# Reading a nanobody interface on a Sel1 repeat protein

The target, a Sel1 repeat family protein from Alphaproteobacteria: MGERIDTFVNDCQTKAEKGVAESQYDRGLLYSIGKGVPRDYVAAHKWFNLAAMCGMPEARDLRAELAGQMTKEDVAEAVRQARAWLATDLVCPVESGPSPELGLAHF

The starting nanobody: QVQLQESGGGLVQAGGSLRLSCAASGTTASILEMGWYRQAPGKERELVASIERWGDTNYADSVKGRFTISRDNAKNTVYLQMNSLKPEDTAVYYCAVRLPNFDNPSDEPDYWGQGTQVTVSS

The two are predicted to dock like this:
């Protein structure tokens, strides 16, 4: 009991679901390396995508590097999951409103 | 291309203190782990202390209780506070960092500093 990483993972997941971009970025990192959660490149890509859209453009570089290790099908699934999250979530700091298309404010 | 800038080494008498600093630049990617290694003449390089992005630390047994590692994620800088120094701590101390690697995951550092000499005299 008492690995600090497990507490961090739980807090990070909570804040990421509330739209906190730095937490979305860290959640992407945790999934990409399998720290505190099983490694999952689809989830990592999704959360890097959301972090970049929600105020942390640094996530775009990691998302691109990660995509280079993924199949096209898995990248498409990750993009679909990010769009689904935006469509059902009230919180993302895109002040012009969510858009499933590539708008200037989103990418 | 990550560049590591080390500082803080020098000559100190036994029982004294030094603080090493290492600033990383040249990347926007998060640094997963930062650490200090040392190598004395005729010996293999060994881990002294490391710290992960999320705060977990690891120390060599020979330095526990005397050395403290910390990092400033905003500055990409790692620090090693070395107290109660002993002659056997004499070595070249190297900063090292590990970045995310999705092609060939490894626990080994990806980039190394030039090293800074620490000499502890009796």
């Amino acid at each position: 009991m008492g690995e600090r990483i497990d507490t961090f993972v739980n807090d990070c997941q909570t804040k990421a679901e509330k739209g906190v971009a730095e937490s979305q970025y860290d959640r992407g990192l945790l999934y990409s390396i399998g720290k505190g959660v099983p490694r999952d490149y689809v989830a990592a890509h999704k959360w890097f995508n959301l972090a970049a859209m929600c105020g942390m453009p640094e996530a775009r570089d990691l998302r691109a590097e990660l995509a280079g290790q993924m199949t096209k099908e898995d990248v498409a699934e990750a993009v679909r999951q990010a769009r689904a999250w935006l469509a059902t979530d009230l919180v993302c700091p895109v002040e012009s409103g969510p858009s499933p298309e590539l708008g200037l404010a989103h990418f | 291309q990550v560049q590591l800038q080390e500082s803080g080494g020098g000559l100190v008498q036994a029982g004294g203190s030094l603080r090493l600093s290492c600033a990383a630049s040249g990347t926007t990617a998060s640094i997963l782990e930062m650490g200090w290694y040392r190598q004395a003449p005729g010996k293999e390089r060994e881990l002294v202390a490391s710290i992960e992005r999320w705060g977990d630390t690891n120390y060599a047994d020979s330095v526990k209780g005397r050395f403290t590692i910390s990092r400033d994620n905003a500055k990409n800088t790692v620090y090693l506070q070395m107290n109660s120094l002993k002659p056997e701590d004499t070595a070249v101390y190297y900063c090292a960092v590990r970045l995310p690697n999705f092609d060939n995951p490894s626990d080994e550092p990806d980039y190394w500093g030039q090293g800074t000499q620490v000499t502890v005299s009796s």

The site was mostly helical. The target offered hydrophobic side chains such as Phe8, Leu29, Ile33 and Leu62, interspersed with charged ones such as Asp26, Glu65 and the loop residue Lys35. The nanobody approached it with all three CDR loops.

All structures and outcomes here were predictions from a structural model, plausible but never checked by measurement. Each mutant was compared with the template, meaning the best design up to that point. All mutations were in the nanobody, and numbering runs sequentially along each chain rather than following an antibody scheme.

## CDR1 and the surface around target Tyr25

With histidine in place of Ser30, predicted binding improved. The serine had touched only the target's Tyr25, through hydrogen bonds and packing. Histidine gave up those bonds but lay against Tyr25, Glu22 and Met56 and hydrogen-bonded to Asp26, while the nanobody's Thr28 picked up target Glu58. The ring probably helped by covering more surface. This mutant became the template.

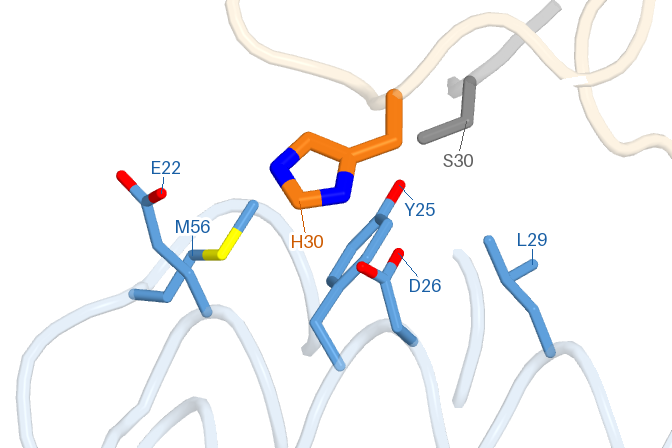
Histidine (new, orange) in place of Ser30 (old, gray), with target Glu22, Tyr25, Asp26, Leu29 and Met56 in blue. In every panel, a dashed line is a polar contact in that particular model; a bond that most other predictions lack is treated as absent in the text.

The model suggested that arginine in place of His30 severely hindered recognition. Arginine formed a salt bridge with target Asp26 and still touched Tyr25, but it left Met56, and the nanobody's Thr28 lost Glu58. The salt bridge apparently could not make up for the fit of a compact ring, so histidine stayed.

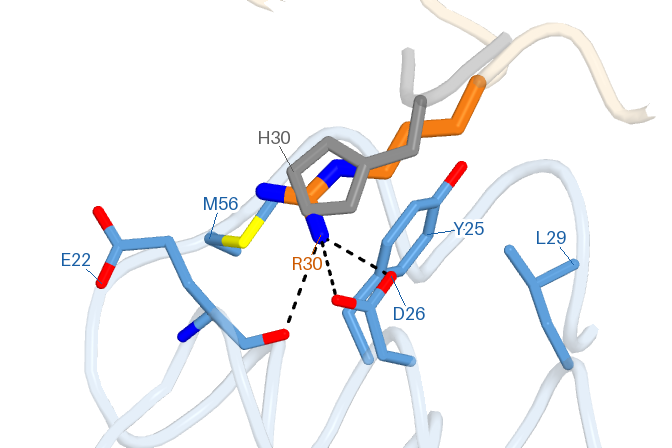
Arginine in place of His30, with target Glu22, Tyr25, Asp26, Leu29 and Met56.

## The hydrophobic contacts of CDR2 and CDR3

The predicted effect of leucine in place of Trp54 was strongly negative. This CDR2 tryptophan had rested against the target's Ile5, Phe8, Leu30, Ile33 and Lys35, and with leucine the model could not place the nanobody reliably. Leucine is hydrophobic too, but was probably too small to span that patch. Tryptophan was kept.

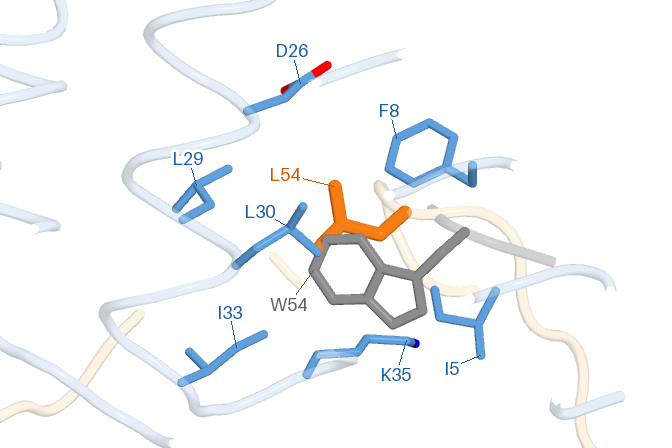
Leucine in place of Trp54, with target residues including Ile5, Phe8, Leu30, Ile33 and Lys35.

Tryptophan in place of Asn101, in CDR3, greatly diminished predicted binding. The asparagine had only grazed target Glu65, and the mutant had no dependable docked structure. So little contact could hardly explain the loss, though the bulky ring may have disturbed the loop. The mutation was dropped.

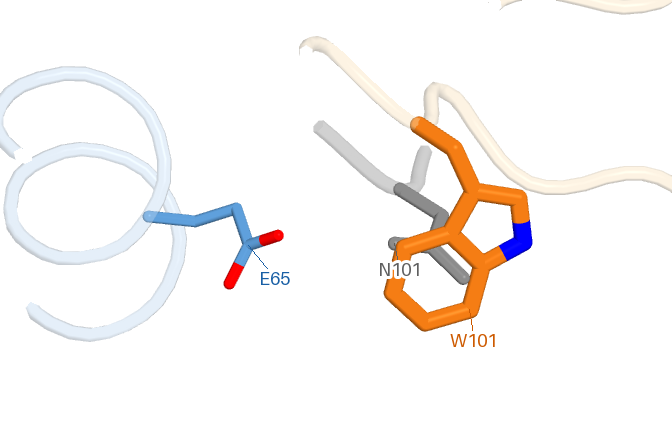
Tryptophan in place of Asn101, with target Glu65.

Introducing lysine in place of Gly55 and glycine in place of Phe102 gave far looser predicted binding. Gly55 had just brushed target Arg4, whereas Phe102 had nestled among Ser32, Phe48, Leu62, Glu65 and Leu66, its backbone hydrogen-bonding to Glu65 and Gln69. No convincing complex emerged. Removing the ring could have been responsible, as could putting a positive charge beside Arg4. Neither mutation was kept.

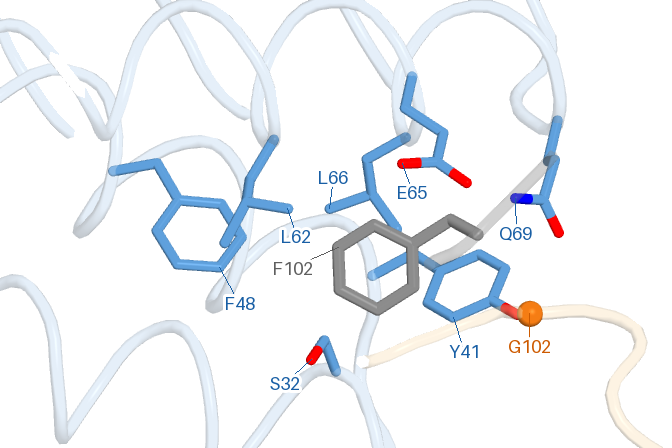
Glycine in place of Phe102, with target residues including Ser32, Phe48, Leu62, Glu65 and Leu66.

With threonine in place of His30 and arginine in place of Phe102, predicted binding suffered badly. Again the model found no trustworthy arrangement. The mutant removed the CDR1 ring from target Tyr25 and put a charge where the CDR3 ring had met Leu62 and Leu66, so the blame could not be divided. The template stood.

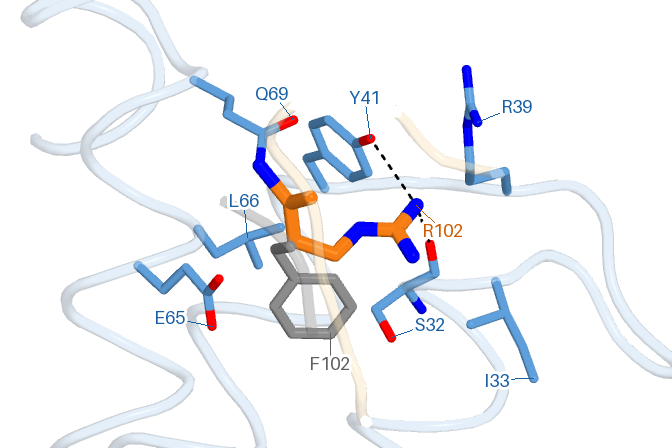
Arginine in place of Phe102, with target residues including Ser32, Tyr41, Glu65, Leu66 and Gln69.

## The Lys35 salt bridge, CDR1 and the edge of CDR3

The model suggested that aspartate in place of Glu52 enhanced recognition. Both acids formed a salt bridge with target Lys35, and the visible changes lay in CDR1. The backbone of Ala29 gained a hydrogen bond to target Tyr25, Thr28 let go of Glu58, and His30 traded Glu22 for Glu58 while adding its own bond to Tyr25. The shorter acid may have let the nanobody settle differently. This mutant became the template.

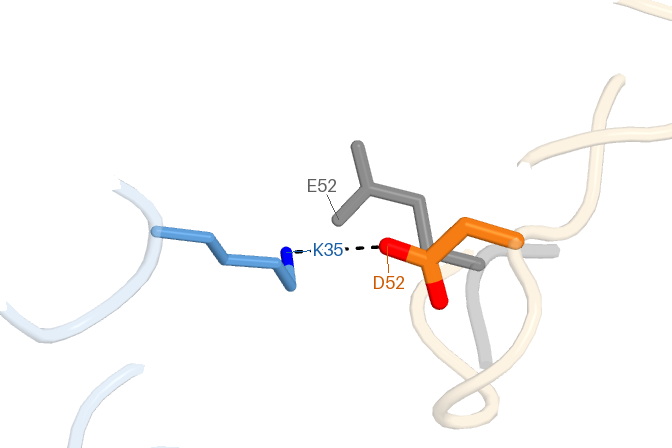
Aspartate in place of Glu52, with target Lys35.

On this template, the predicted effect of arginine in place of His30 was strongly negative. Histidine now touched the target's Tyr25, Glu58 and Leu62, hydrogen-bonding to Tyr25 and the Glu58 backbone. Arginine kept only Leu62 and reached out to a salt bridge with Glu65, and the nanobody's Arg53 also lost Tyr25. Once more, a new ion pair seemed poor compensation for the ring, and histidine remained.

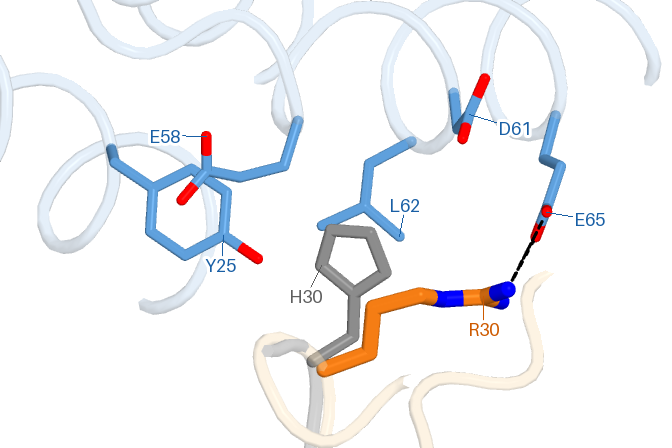
Arginine in place of His30, with target Tyr25, Glu58, Asp61, Leu62 and Glu65.

Serine in place of Ala29, together with histidine in place of Asp103, enhanced predicted binding. Ser29 kept the backbone hydrogen bond to target Tyr25, and His103 lay against Gln69 as the aspartate had, so the contacts did not explain the gain. Removing a negative charge near the target's Glu65 might have helped, but neither mutation was tested alone. Both went into the template.

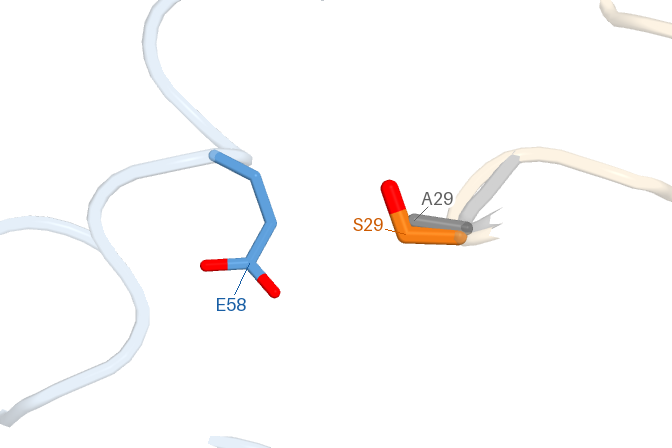
Serine in place of Ala29, with target Glu58.

Introducing aspartate in place of His30 led to much looser predicted binding. A hydrogen bond to target Tyr25 survived, but the packing against Tyr25, Glu58 and Leu62 disappeared, and the nanobody's Arg53 lost Tyr25 as well. A small acid was probably both too short and wrongly charged beside Glu58. Although His103 gained a bond to target Gln69, the mutant was discarded.

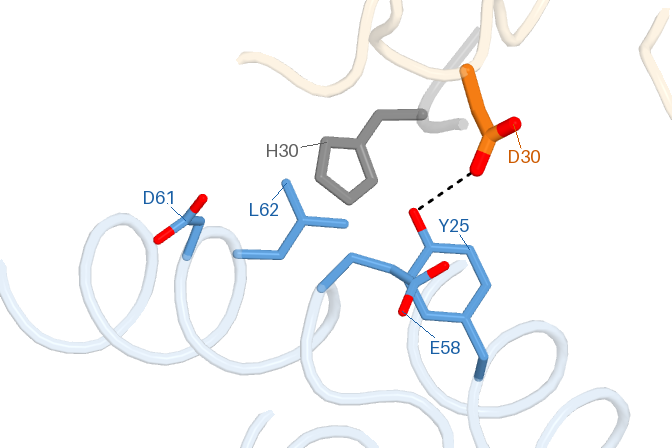
Aspartate in place of His30, with target Tyr25, Glu58, Asp61 and Leu62.

## CDR2 and its charged surroundings

With aspartate in place of Trp54, predicted binding suffered heavily. Tryptophan had covered the target's Phe8, Leu29, Leu30, Ile33 and Lys35 and hydrogen-bonded to Asp26. Aspartate retained the backbone bond to Arg4 but packed against only Ile5 and Phe8. Taken with the leucine mutant, this suggested that the patch needed a broad ring, and Trp54 stayed.

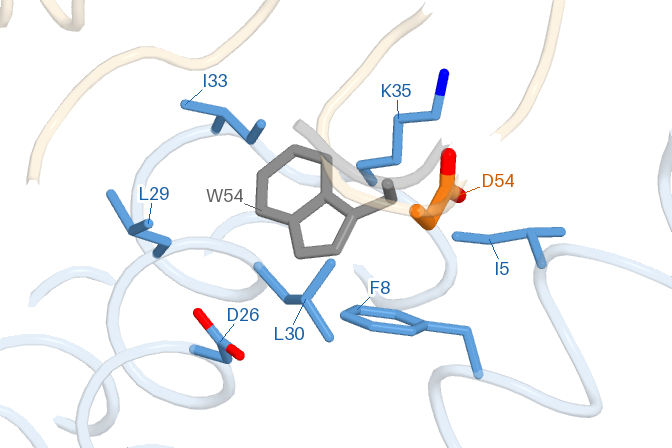
Aspartate in place of Trp54, with target residues including Ile5, Phe8, Asp26, Leu29, Leu30 and Ile33.

The model suggested that tyrosine in place of Asp56, combined with arginine in place of Pro100, greatly hindered recognition. Asp56 had formed salt bridges with target Arg4 and Lys35. Tyrosine exchanged these for packing on Arg4, Ile5 and Phe8 and a bond to the Arg4 backbone. Arg100 kept the proline's contact with target Leu62 and added a salt bridge to Glu65, but Ser29 and His30 in CDR1 both came off Tyr25. The new contacts apparently did not repay the losses, and neither mutation was retained.

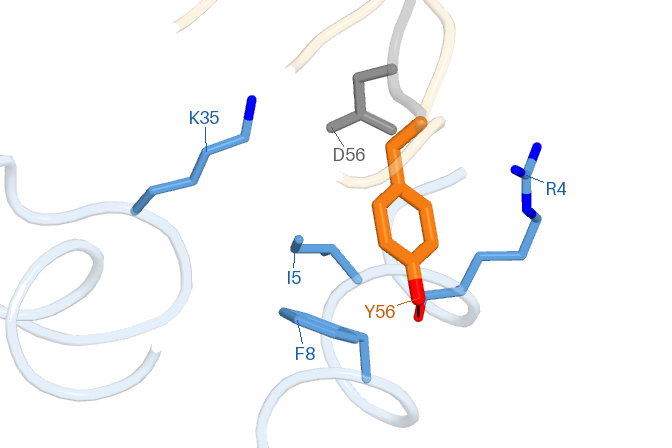
Tyrosine in place of Asp56, with target Arg4, Ile5, Phe8 and Lys35.

The predicted effect of histidine in place of Arg53 was negative. Arginine had lain along target Tyr25 and Leu29 and ended in a salt bridge with Asp26. Histidine managed only a hydrogen bond to Asp26, and the neighboring Trp54 lost its own bond to that residue. Length and charge both seemed useful here, so arginine was kept.

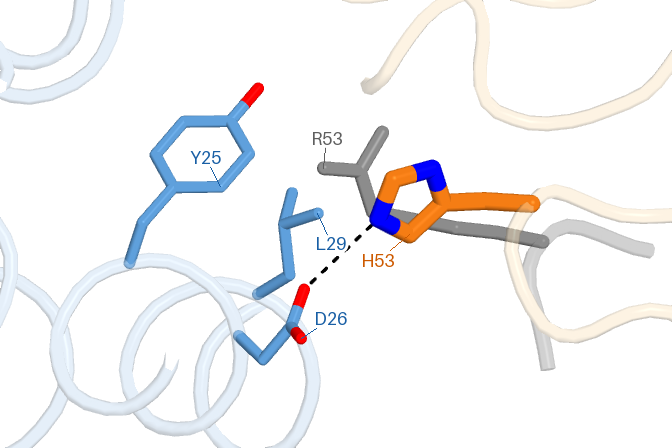
Histidine in place of Arg53, with target Tyr25, Asp26 and Leu29.

Isoleucine in place of Asp56, paired with alanine in place of Pro105, diminished predicted binding. Isoleucine touched target Met1 but could not form the salt bridges to Arg4 and Lys35, and Ala105 lost the proline's faint contact with Tyr41. Trp54 also lost its bond to target Asp26, while His30 gained one to Asp61. The missing charge was a plausible cause, though removing proline could also have loosened CDR3. The template was unchanged.

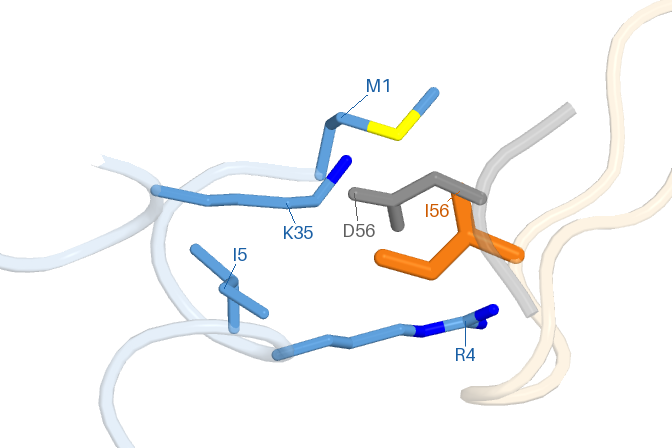
Isoleucine in place of Asp56, with target Met1, Arg4, Ile5 and Lys35.

Introducing glutamate in place of both Asp52 and Asp56 left predicted binding about steady. Both still paired with target Lys35. Glu56 exchanged the Arg4 salt bridge for contact with Met1, and the nanobody's Ser29 gained contact with target Glu58. Keeping both charges may have been enough, although the two effects could also have offset each other. The aspartates stayed.

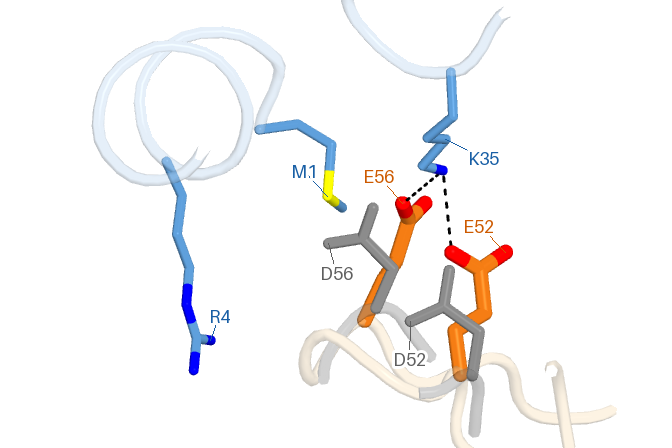
Glutamates in place of Asp52 and Asp56, with target Met1, Arg4 and Lys35.

## CDR3 against target Leu62 and Leu66

With isoleucine in place of Phe102, predicted binding suffered sharply. Isoleucine touched the same target residues, Ser32, Leu62, Glu65 and Leu66, and even added Tyr41 and a backbone bond to Glu65. The contacts alone did not explain this, but a branched side chain may have fitted less snugly than a flat ring. Phenylalanine was retained.

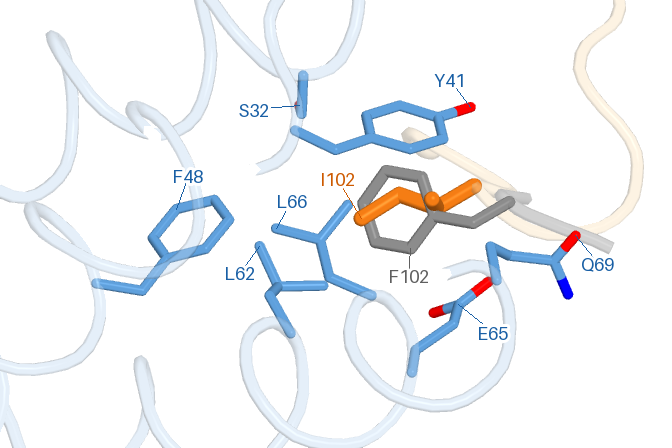
Isoleucine in place of Phe102, with target residues including Ser32, Tyr41, Leu62, Glu65 and Leu66.

The model suggested that tyrosine in place of Leu32, together with histidine in place of Phe102, hindered recognition. Tyr32 kept target Ile33 but lost Leu29, and His102 made no lasting contact. The nanobody shifted, bringing Pro100 onto target Leu29 and Asn101 onto Leu66 and Gln69, while Ser29 lost its bond to Tyr25. Histidine may have been too polar for the phenylalanine's place, but either mutation could have caused the shift. Neither was kept.

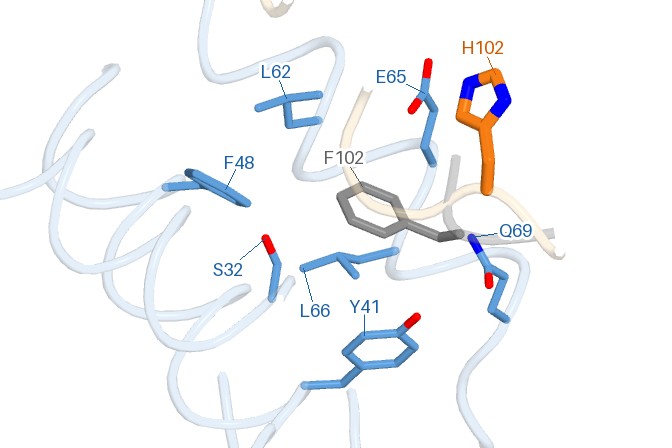
Histidine in place of Phe102, with target residues including Ser32, Leu62, Glu65, Leu66 and Gln69.

## What the predictions favored

The best design carried serine in place of Ala29, histidine in place of Ser30, aspartate in place of Glu52 and histidine in place of Asp103. It was predicted to bind far better than the starting nanobody, with a confidently modelled interface.

Its sequence: QVQLQESGGGLVQAGGSLRLSCAASGTTSHILEMGWYRQAPGKERELVASIDRWGDTNYADSVKGRFTISRDNAKNTVYLQMNSLKPEDTAVYYCAVRLPNFHNPSDEPDYWGQGTQVTVSS

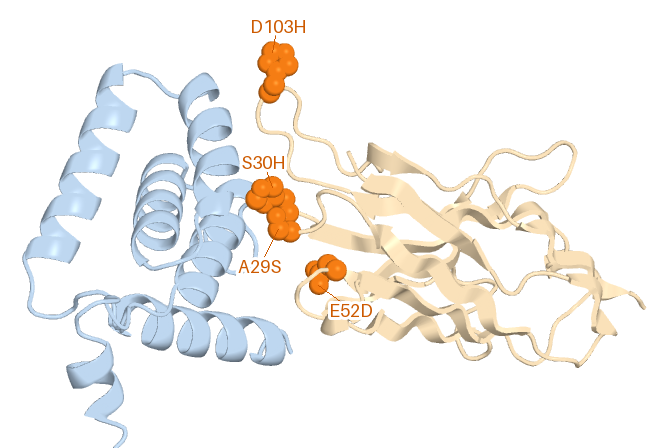
The whole final complex, with the target in pale blue, the nanobody in pale orange and the side chains that differ from the start as orange spheres.

The predictions favored three rings on the nanobody: histidine at 30 against target Tyr25, Glu58 and Leu62; tryptophan at 54 across Phe8, Leu29, Leu30 and Ile33; and phenylalanine at 102 against Ser32, Leu62, Glu65 and Leu66. Around these they favored complementary charges, with Arg53 facing target Asp26 and acids at 52 and 56 facing Lys35 and Arg4. Aspartate did better than glutamate at 52 when changed alone. The nanobody's Ser29 and His103 were supported only as a pair.

The changes to avoid, by these predictions, were shrinking Trp54, swapping Phe102 for an aliphatic residue, putting arginine or aspartate at 30, shortening Arg53 and placing tryptophan at 101. Mutants without an acid at 56 also did worse, although each carried a second mutation. On this target, a new salt bridge did not make up for losing a well-fitted ring.